Engineer: The target is an ArnR1-like winged helix-turn-helix domain-containing protein from Euryarchaeota, possibly just one domain of it: MNTEYRTSNVIILNILECVLKKSSCTNDVLKSHILQYANMKTTMAEKYLKILEDAGYLTKEEKDWGKRKVICYRATEKGIERYKWFCKINEELGGV

The starting design is a 64-residue minibinder: MNEEERLFSLKNFLLDGRFMEEFFREAYRRALRRGGSPSAIRRLLRLFEEFLEEMALEAEAAKQ

Folding the sequences together gives this model.
């Protein structure tokens, strides 16, 4: 049942969308922001974030936020271009 | 380019290709499930051809 909720395509779109929308507002994008936006568990998010980084769509940076260090994500130029392509392809599906 | 850089580049290329393939395959499968209208199939094929053209342009730019 839960394995039929979202395809990997939808998950990838949700993650990229989160990173791009928050980056356009000049905010740092944390894993917690992605988990909340895409409504997914930590282990699933970590799996997809790694794959997207390996594909060259995302980079991560460790930043110092006062008392702790956090990992922030950013879309690469390729990631932005591929997100646009994924959206175009998904629109041919009629949004479904 | 050293061996580590070549392996990293190959990994990027293969995963990028896998994601694009998955998106186009899912779109095609859905078009077929919805009756396989010729216009829907032609639009998807045109979109795929546009993607391939962009890839060719990227490959030309990378030579410089």
């Amino acid at each position: 049942m839960n394995t039929e909720y979202r395809t990997s395509n939808v998950i990838i779109l949700n993650i990229l969308e989160c990173v791009l929308k928050k980056s356009s507002c000049t905010n740092d994008v944390l894993k917690s922001h992605i988990l909340q936006y895409a409504n997914m568990k930590t282990t699933m998010a970590e799996k997809y974030l790694k794959i997207l980084e390996d594909a060259g769509y995302l980079t991560k940076e460790e930043k110092d936020w006062g008392k702790r260090k956090v990992i922030c994500y950013r879309a690469t130029e390729k990631g932005i271009e591929r997100y646009k392509w994924f959206c175009k392809i998904n629109e041919e599906l009629g949004g479904v | 380019m050293n061996e580590e850089e070549r392996l990293f580049s190959l990994k990027n290329f293969l995963l990028d290709g896998r994601f694009m393939e998955e998106f186009f395959r899912e779109a095609y499968r859905r078009a077929l499930r919805r009756g396989g209208s010729p216009s829907a199939i032609r639009r998807l094929l045109r979109l795929f051809e546009e993607f391939l053209e962009e890839m060719a342009l990227e490959a030309e730019a990378a030579k410089q």

How does it sit?

Analyst: All structures and binding effects here are computed predictions, with nothing measured in a laboratory. On the binder's first helix, Phe19, Met20, Phe23 and Phe24 cover a largely hydrophobic target surface that includes Ile12, Tyr57, Trp85, Phe86 and Ile89. From the second helix, Leu47, Phe51 and Glu54 gather around target Trp85. Salt bridges join binder Lys11 to target Asp54, binder Asp16 and Glu58 to target Arg82, and binder Arg43 to target Glu92.

Engineer: Each step is compared with its parent, the best design so far. Judge tyrosine in place of Glu22: does predicted binding drop?

Analyst: Yes, it drops. This first-helix glutamate only grazes target Asn9, and tyrosine finds no lasting partner. Binder Asn12 loses its packing against target Ala55 while binder Leu47 gains target Glu92, but these shifts offer no clear explanation.

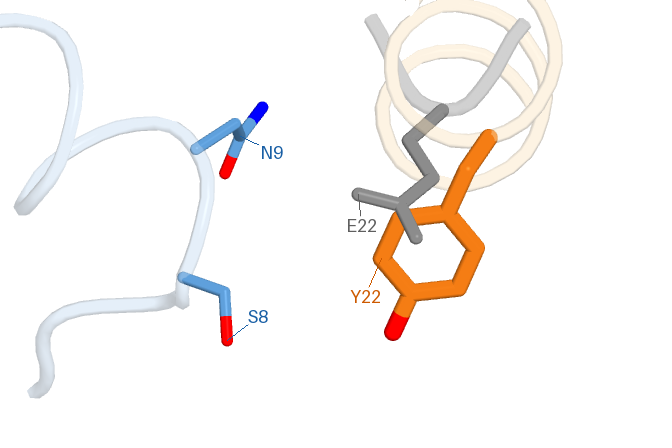
Tyrosine (orange) in place of Glu22 (gray), with target Ser8 and Asn9 (blue). Throughout, dashed lines are the polar contacts of just the one model drawn; a bond that most other predictions lack is treated as absent in the text.

Engineer: What does histidine in place of Phe51 do to predicted affinity?

Analyst: It reduces it. Phenylalanine lies against target Arg82 and Trp85. The variant with the smaller, more polar ring cannot be placed reliably, so which contacts suffer is unclear.

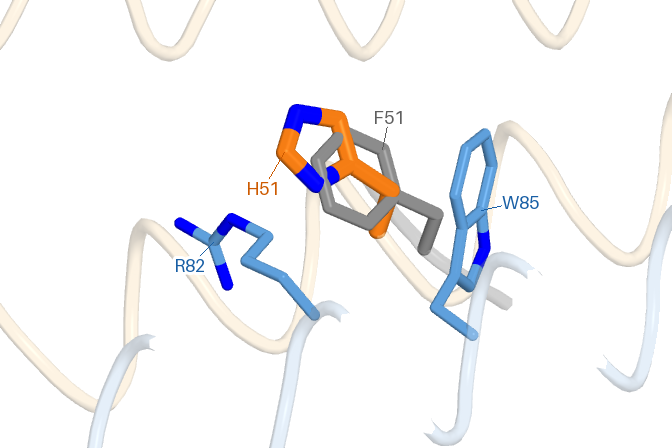
Histidine in place of Phe51, with target Arg82 and Trp85.

Engineer: Is modelled binding preserved, improved or reduced with alanine in place of Arg43 and leucine in place of Met55?

Analyst: Preserved, and the parent stays. Alanine gives up the salt bridge to target Glu92, while either side chain at binder position 55 only skims target Arg82. The bridge seems dispensable, though the paired mutation could mask a cost.

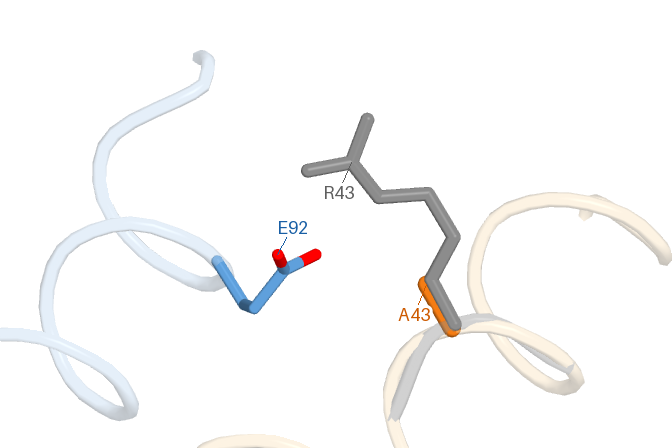
Alanine in place of Arg43, with target Glu92.

Engineer: Take histidine in place of Phe24 with glutamate in place of Leu47. Is binding expected to drop?

Analyst: Yes, steeply, and no dependable pose emerges. Both original residues touch target Ile89, and the leucine also meets target Trp85 and Lys88. Polar groups probably suit this greasy patch poorly, but the blame cannot be divided between them.

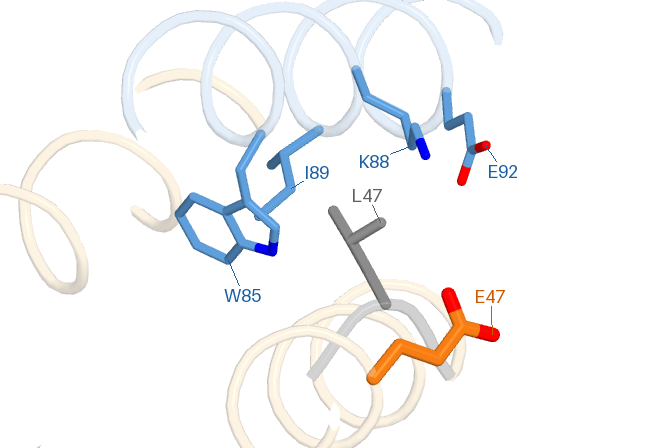
Glutamate in place of Leu47, with target Trp85, Lys88, Ile89 and Glu92.

Engineer: What does valine in place of Ala27 do to computed affinity?

Analyst: It reduces it sharply. This first-helix alanine just brushes target Ile89 and Leu93, and the variant's placement is uncertain. A side chain that branches next to the backbone may crowd the spot or weaken the helix.

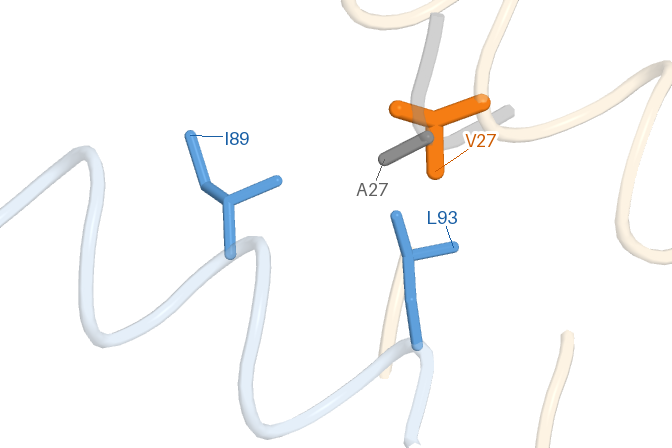
Valine in place of Ala27, with target Ile89 and Leu93.

Engineer: With arginine in place of Phe24 and leucine in place of Glu50, is predicted binding preserved, improved or reduced?

Analyst: Greatly reduced, with no trustworthy arrangement of the complex. In the parent, Phe24 rests on target Ile89 and Glu50 hardly reaches target Trp85. A charge beside the isoleucine could be costly, although neither mutation is isolated.

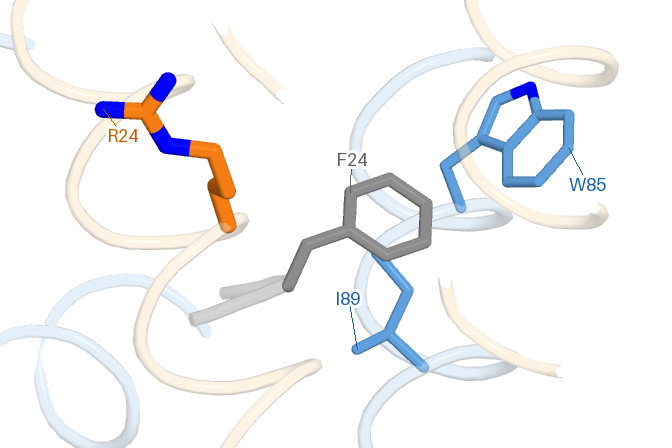
Arginine in place of Phe24, overlaid on the parent's pose, with target Trp85 and Ile89.

Engineer: Judge methionine in place of Phe24 plus tyrosine in place of Arg34: does modelled binding drop?

Analyst: Yes, a long way, leaving the new contacts unresolved. Methionine stays hydrophobic but lacks the flat ring that meets target Ile89. Tyrosine removes a first-helix charge lying at the fringe of target Leu93. Either change could be responsible.

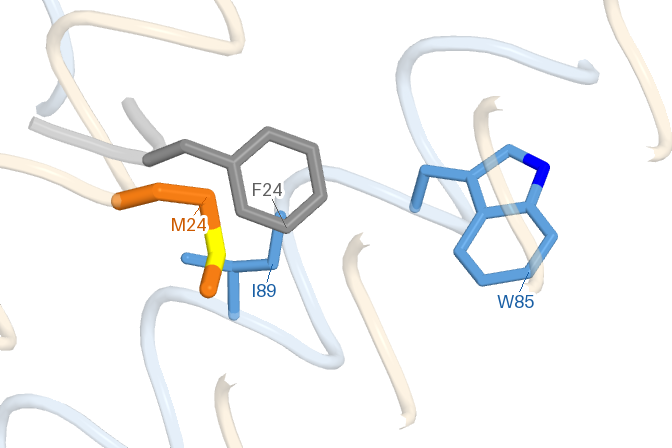
Methionine in place of Phe24, with target Trp85 and Ile89.

Engineer: What do phenylalanine in place of Met20 and valine in place of Arg34 do to expected affinity?

Analyst: They cut it severely, and the binder has no clear docking position. Met20 fits against target Arg82, Trp85 and Phe86, where a rigid ring may fit less well than a flexible chain. The valine, replacing a light touch on target Leu93, could also strain the helix.

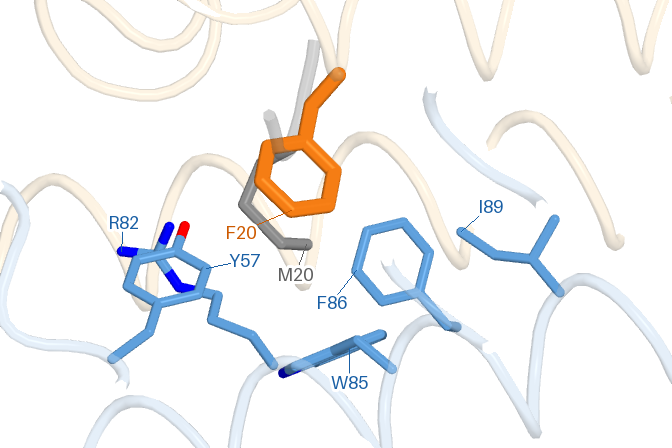
Phenylalanine in place of Met20, with target Tyr57, Arg82, Trp85, Phe86 and Ile89.

Engineer: Is computed binding preserved, improved or reduced with glutamine in place of Phe24 alone?

Analyst: Reduced. Glutamine keeps no stable hold on the target, so the contact with Ile89 goes. Binder Leu47 also comes away from target Trp85 and Ile89, suggesting that Phe24 both covers the target and supports its neighbour on the other helix.

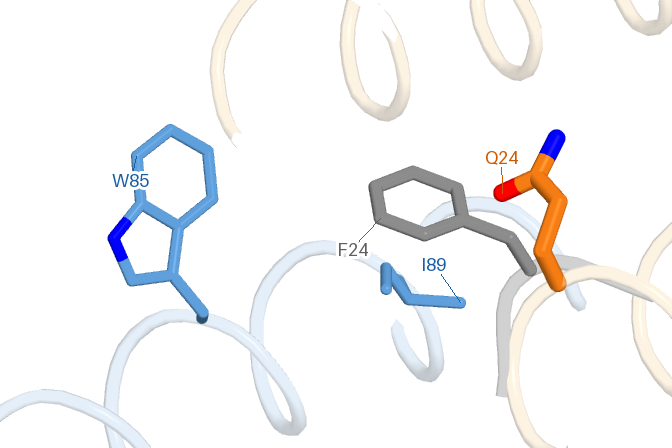
Glutamine in place of Phe24, with target Trp85 and Ile89.

Engineer: Consider valine in place of Phe23. Does predicted binding drop?

Analyst: Yes, it drops. Phenylalanine spans target Asn9, Leu13, Phe86 and Ile89. Valine may be too short for that space, or less comfortable in a helix, but its pose is too uncertain to tell.

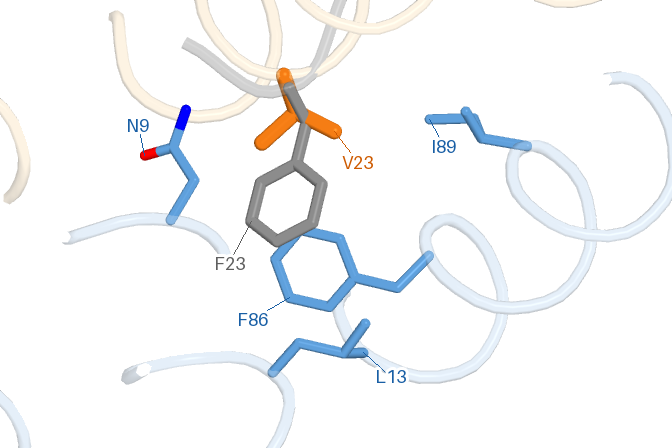
Valine in place of Phe23, with target Asn9, Leu13, Phe86 and Ile89.

Engineer: What happens to modelled affinity with leucine in place of Asp16 and alanine in place of Phe23?

Analyst: It falls heavily, with no reliable complex to inspect. Leucine cannot reproduce aspartate's hydrogen bond to target Tyr57 or its salt bridge to target Arg82, and alanine removes a broad packing surface. Both losses plausibly matter.

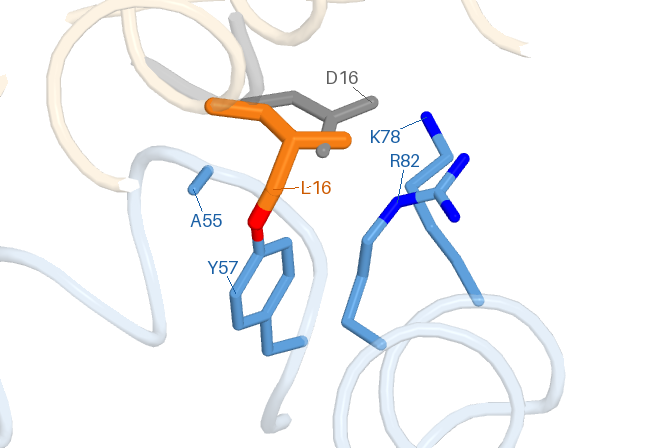
Leucine in place of Asp16, with target Ala55, Tyr57, Lys78 and Arg82.

Engineer: Is expected binding preserved, improved or reduced with phenylalanine in place of Leu47?

Analyst: Much reduced. Leucine nestles among target Trp85, Lys88 and Ile89, whereas the variant finds no convincing fit. Since both side chains are hydrophobic, size or shape is the likely problem.

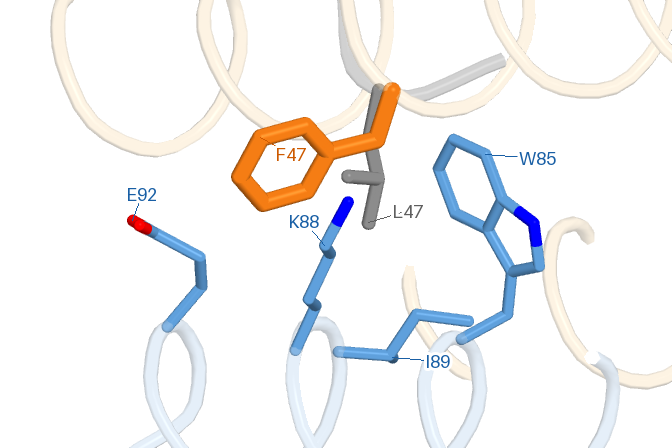
Phenylalanine in place of Leu47, with target Trp85, Lys88, Ile89 and Glu92.

Engineer: Judge aspartate in place of Leu47: does computed binding drop?

Analyst: Yes, sharply, and the placement is again doubtful. Target Lys88 might look like a partner for an acid, but a short, charged side chain probably cannot replace leucine's packing against target Trp85 and Ile89.

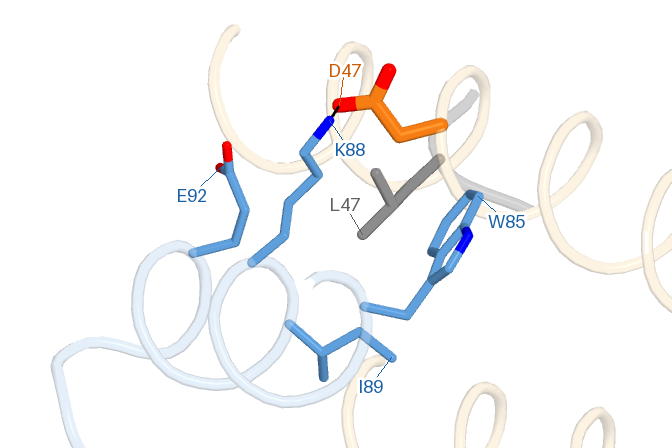
Aspartate in place of Leu47, with target Trp85, Lys88, Ile89 and Glu92.

Engineer: What does asparagine in place of Phe51 do to predicted affinity?

Analyst: It leaves it about the same, so the parent stays. Asparagine keeps contact with target Trp85 but loses target Arg82, as does binder Met20. Binder Met55 now meets Trp85 while Leu47 leaves it, a rearrangement that may compensate. A ring appears optional here, and the contacts do not explain why histidine fares worse.

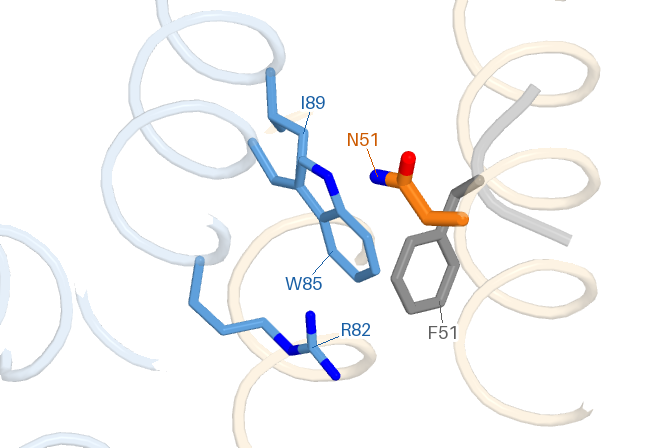
Asparagine in place of Phe51, with target Arg82, Trp85 and Ile89.

Engineer: Is modelled binding preserved, improved or reduced with lysine in place of Arg43?

Analyst: Preserved, and the mutation is not carried forward. Lysine keeps the positive charge and lies against target Glu92 without forming the salt bridge. Like the alanine variant, this suggests that the bridge contributes little.

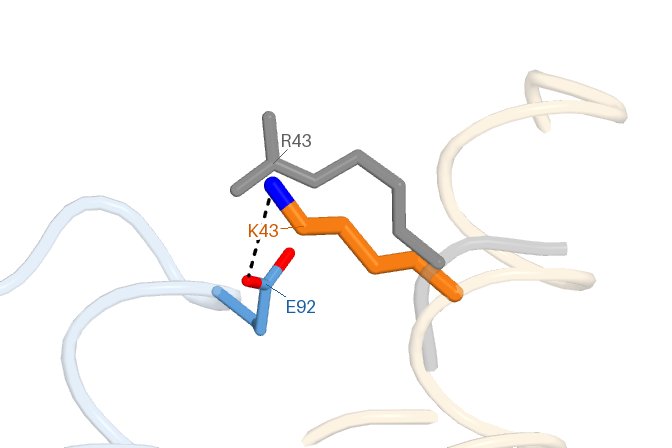
Lysine in place of Arg43, with target Glu92.

Engineer: Take leucine in place of Phe19 with arginine in place of Glu54. Does predicted binding drop?

Analyst: No, it climbs, and this becomes the parent. Leucine retains target Ile12, Ile51 and Tyr57 while giving up Ala55 and Phe86. Binder Glu54 hydrogen-bonds to target Trp85 but sits near another acid, target Glu81. Arginine trades the Trp85 contacts for a salt bridge with Glu81, although it lies near the target's positive Arg82.

Elsewhere, binder Asp16 shifts its packing from target Arg82 to Lys78, and binder Glu26 gains target Thr7 and Asn9. Turning repulsion into attraction at Glu81 is a plausible reason for the gain, but neither mutation can take the credit alone.

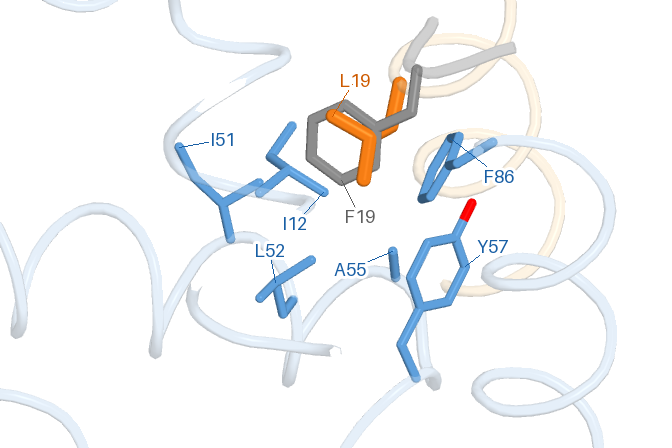
Leucine in place of Phe19, with target Ile12, Ile51, Leu52, Ala55, Tyr57 and Phe86.

Engineer: On that parent, what does leucine in place of Phe23 do to computed affinity?

Analyst: It raises it, and the mutation is kept. Leucine still meets target Asn9, Phe86 and Ile89, but loses target Leu13 and a backbone hydrogen bond to Asn9. Packing of binder Asp16 against target Lys78 and binder Glu26 against Asn9 also goes. These losses do not explain the gain. Leucine reaches farther than valine and favors helices, so it may fill the space with less strain than the ring, though the valine result comes from a different parent.

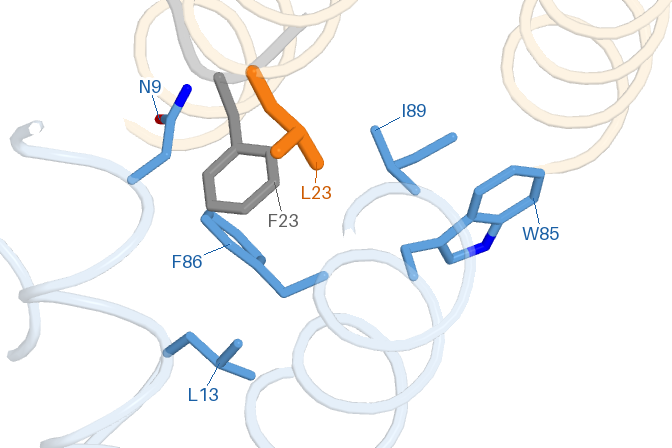
Leucine in place of Phe23, with target Asn9, Leu13, Trp85, Phe86 and Ile89.

Engineer: Which design comes out best overall?

Analyst: The one carrying Leu19, Leu23 and Arg54. It is predicted to bind far better than the start, with moderate confidence in the modelled interface: MNEEERLFSLKNFLLDGRLMEELFREAYRRALRRGGSPSAIRRLLRLFEEFLERMALEAEAAKQ

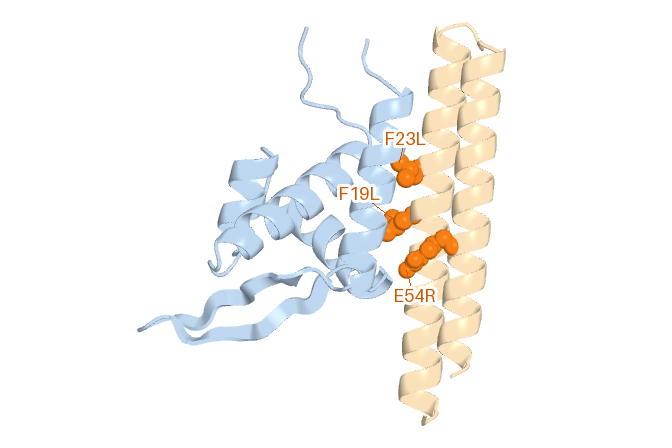
The final complex, with the target pale blue, the binder pale orange, and binder Leu19, Leu23 and Arg54 as orange spheres.

Engineer: What does this target want from a binder?

Analyst: The predictions favor closely fitted hydrophobic side chains over target Trp85, Phe86 and Ile89. On the binder, that means leucine at 23 and 47, phenylalanine at 24, a small alanine at 27 and probably a flexible methionine at 20. They also favor, as a pair, leucine at 19 against target Ile51 and Tyr57, and arginine at 54 facing target Glu81.

Around that core, the best design keeps binder Asp16 and Glu58 opposite target Arg82, and binder Lys11 opposite target Asp54, though no step isolates their value. Binder position 43 is tolerant, and 51 accepts asparagine but not histidine. The predictions argue against tyrosine at 22, valine at 23 or 27, polar replacements at 24, and either an acid or a bulky ring at 47.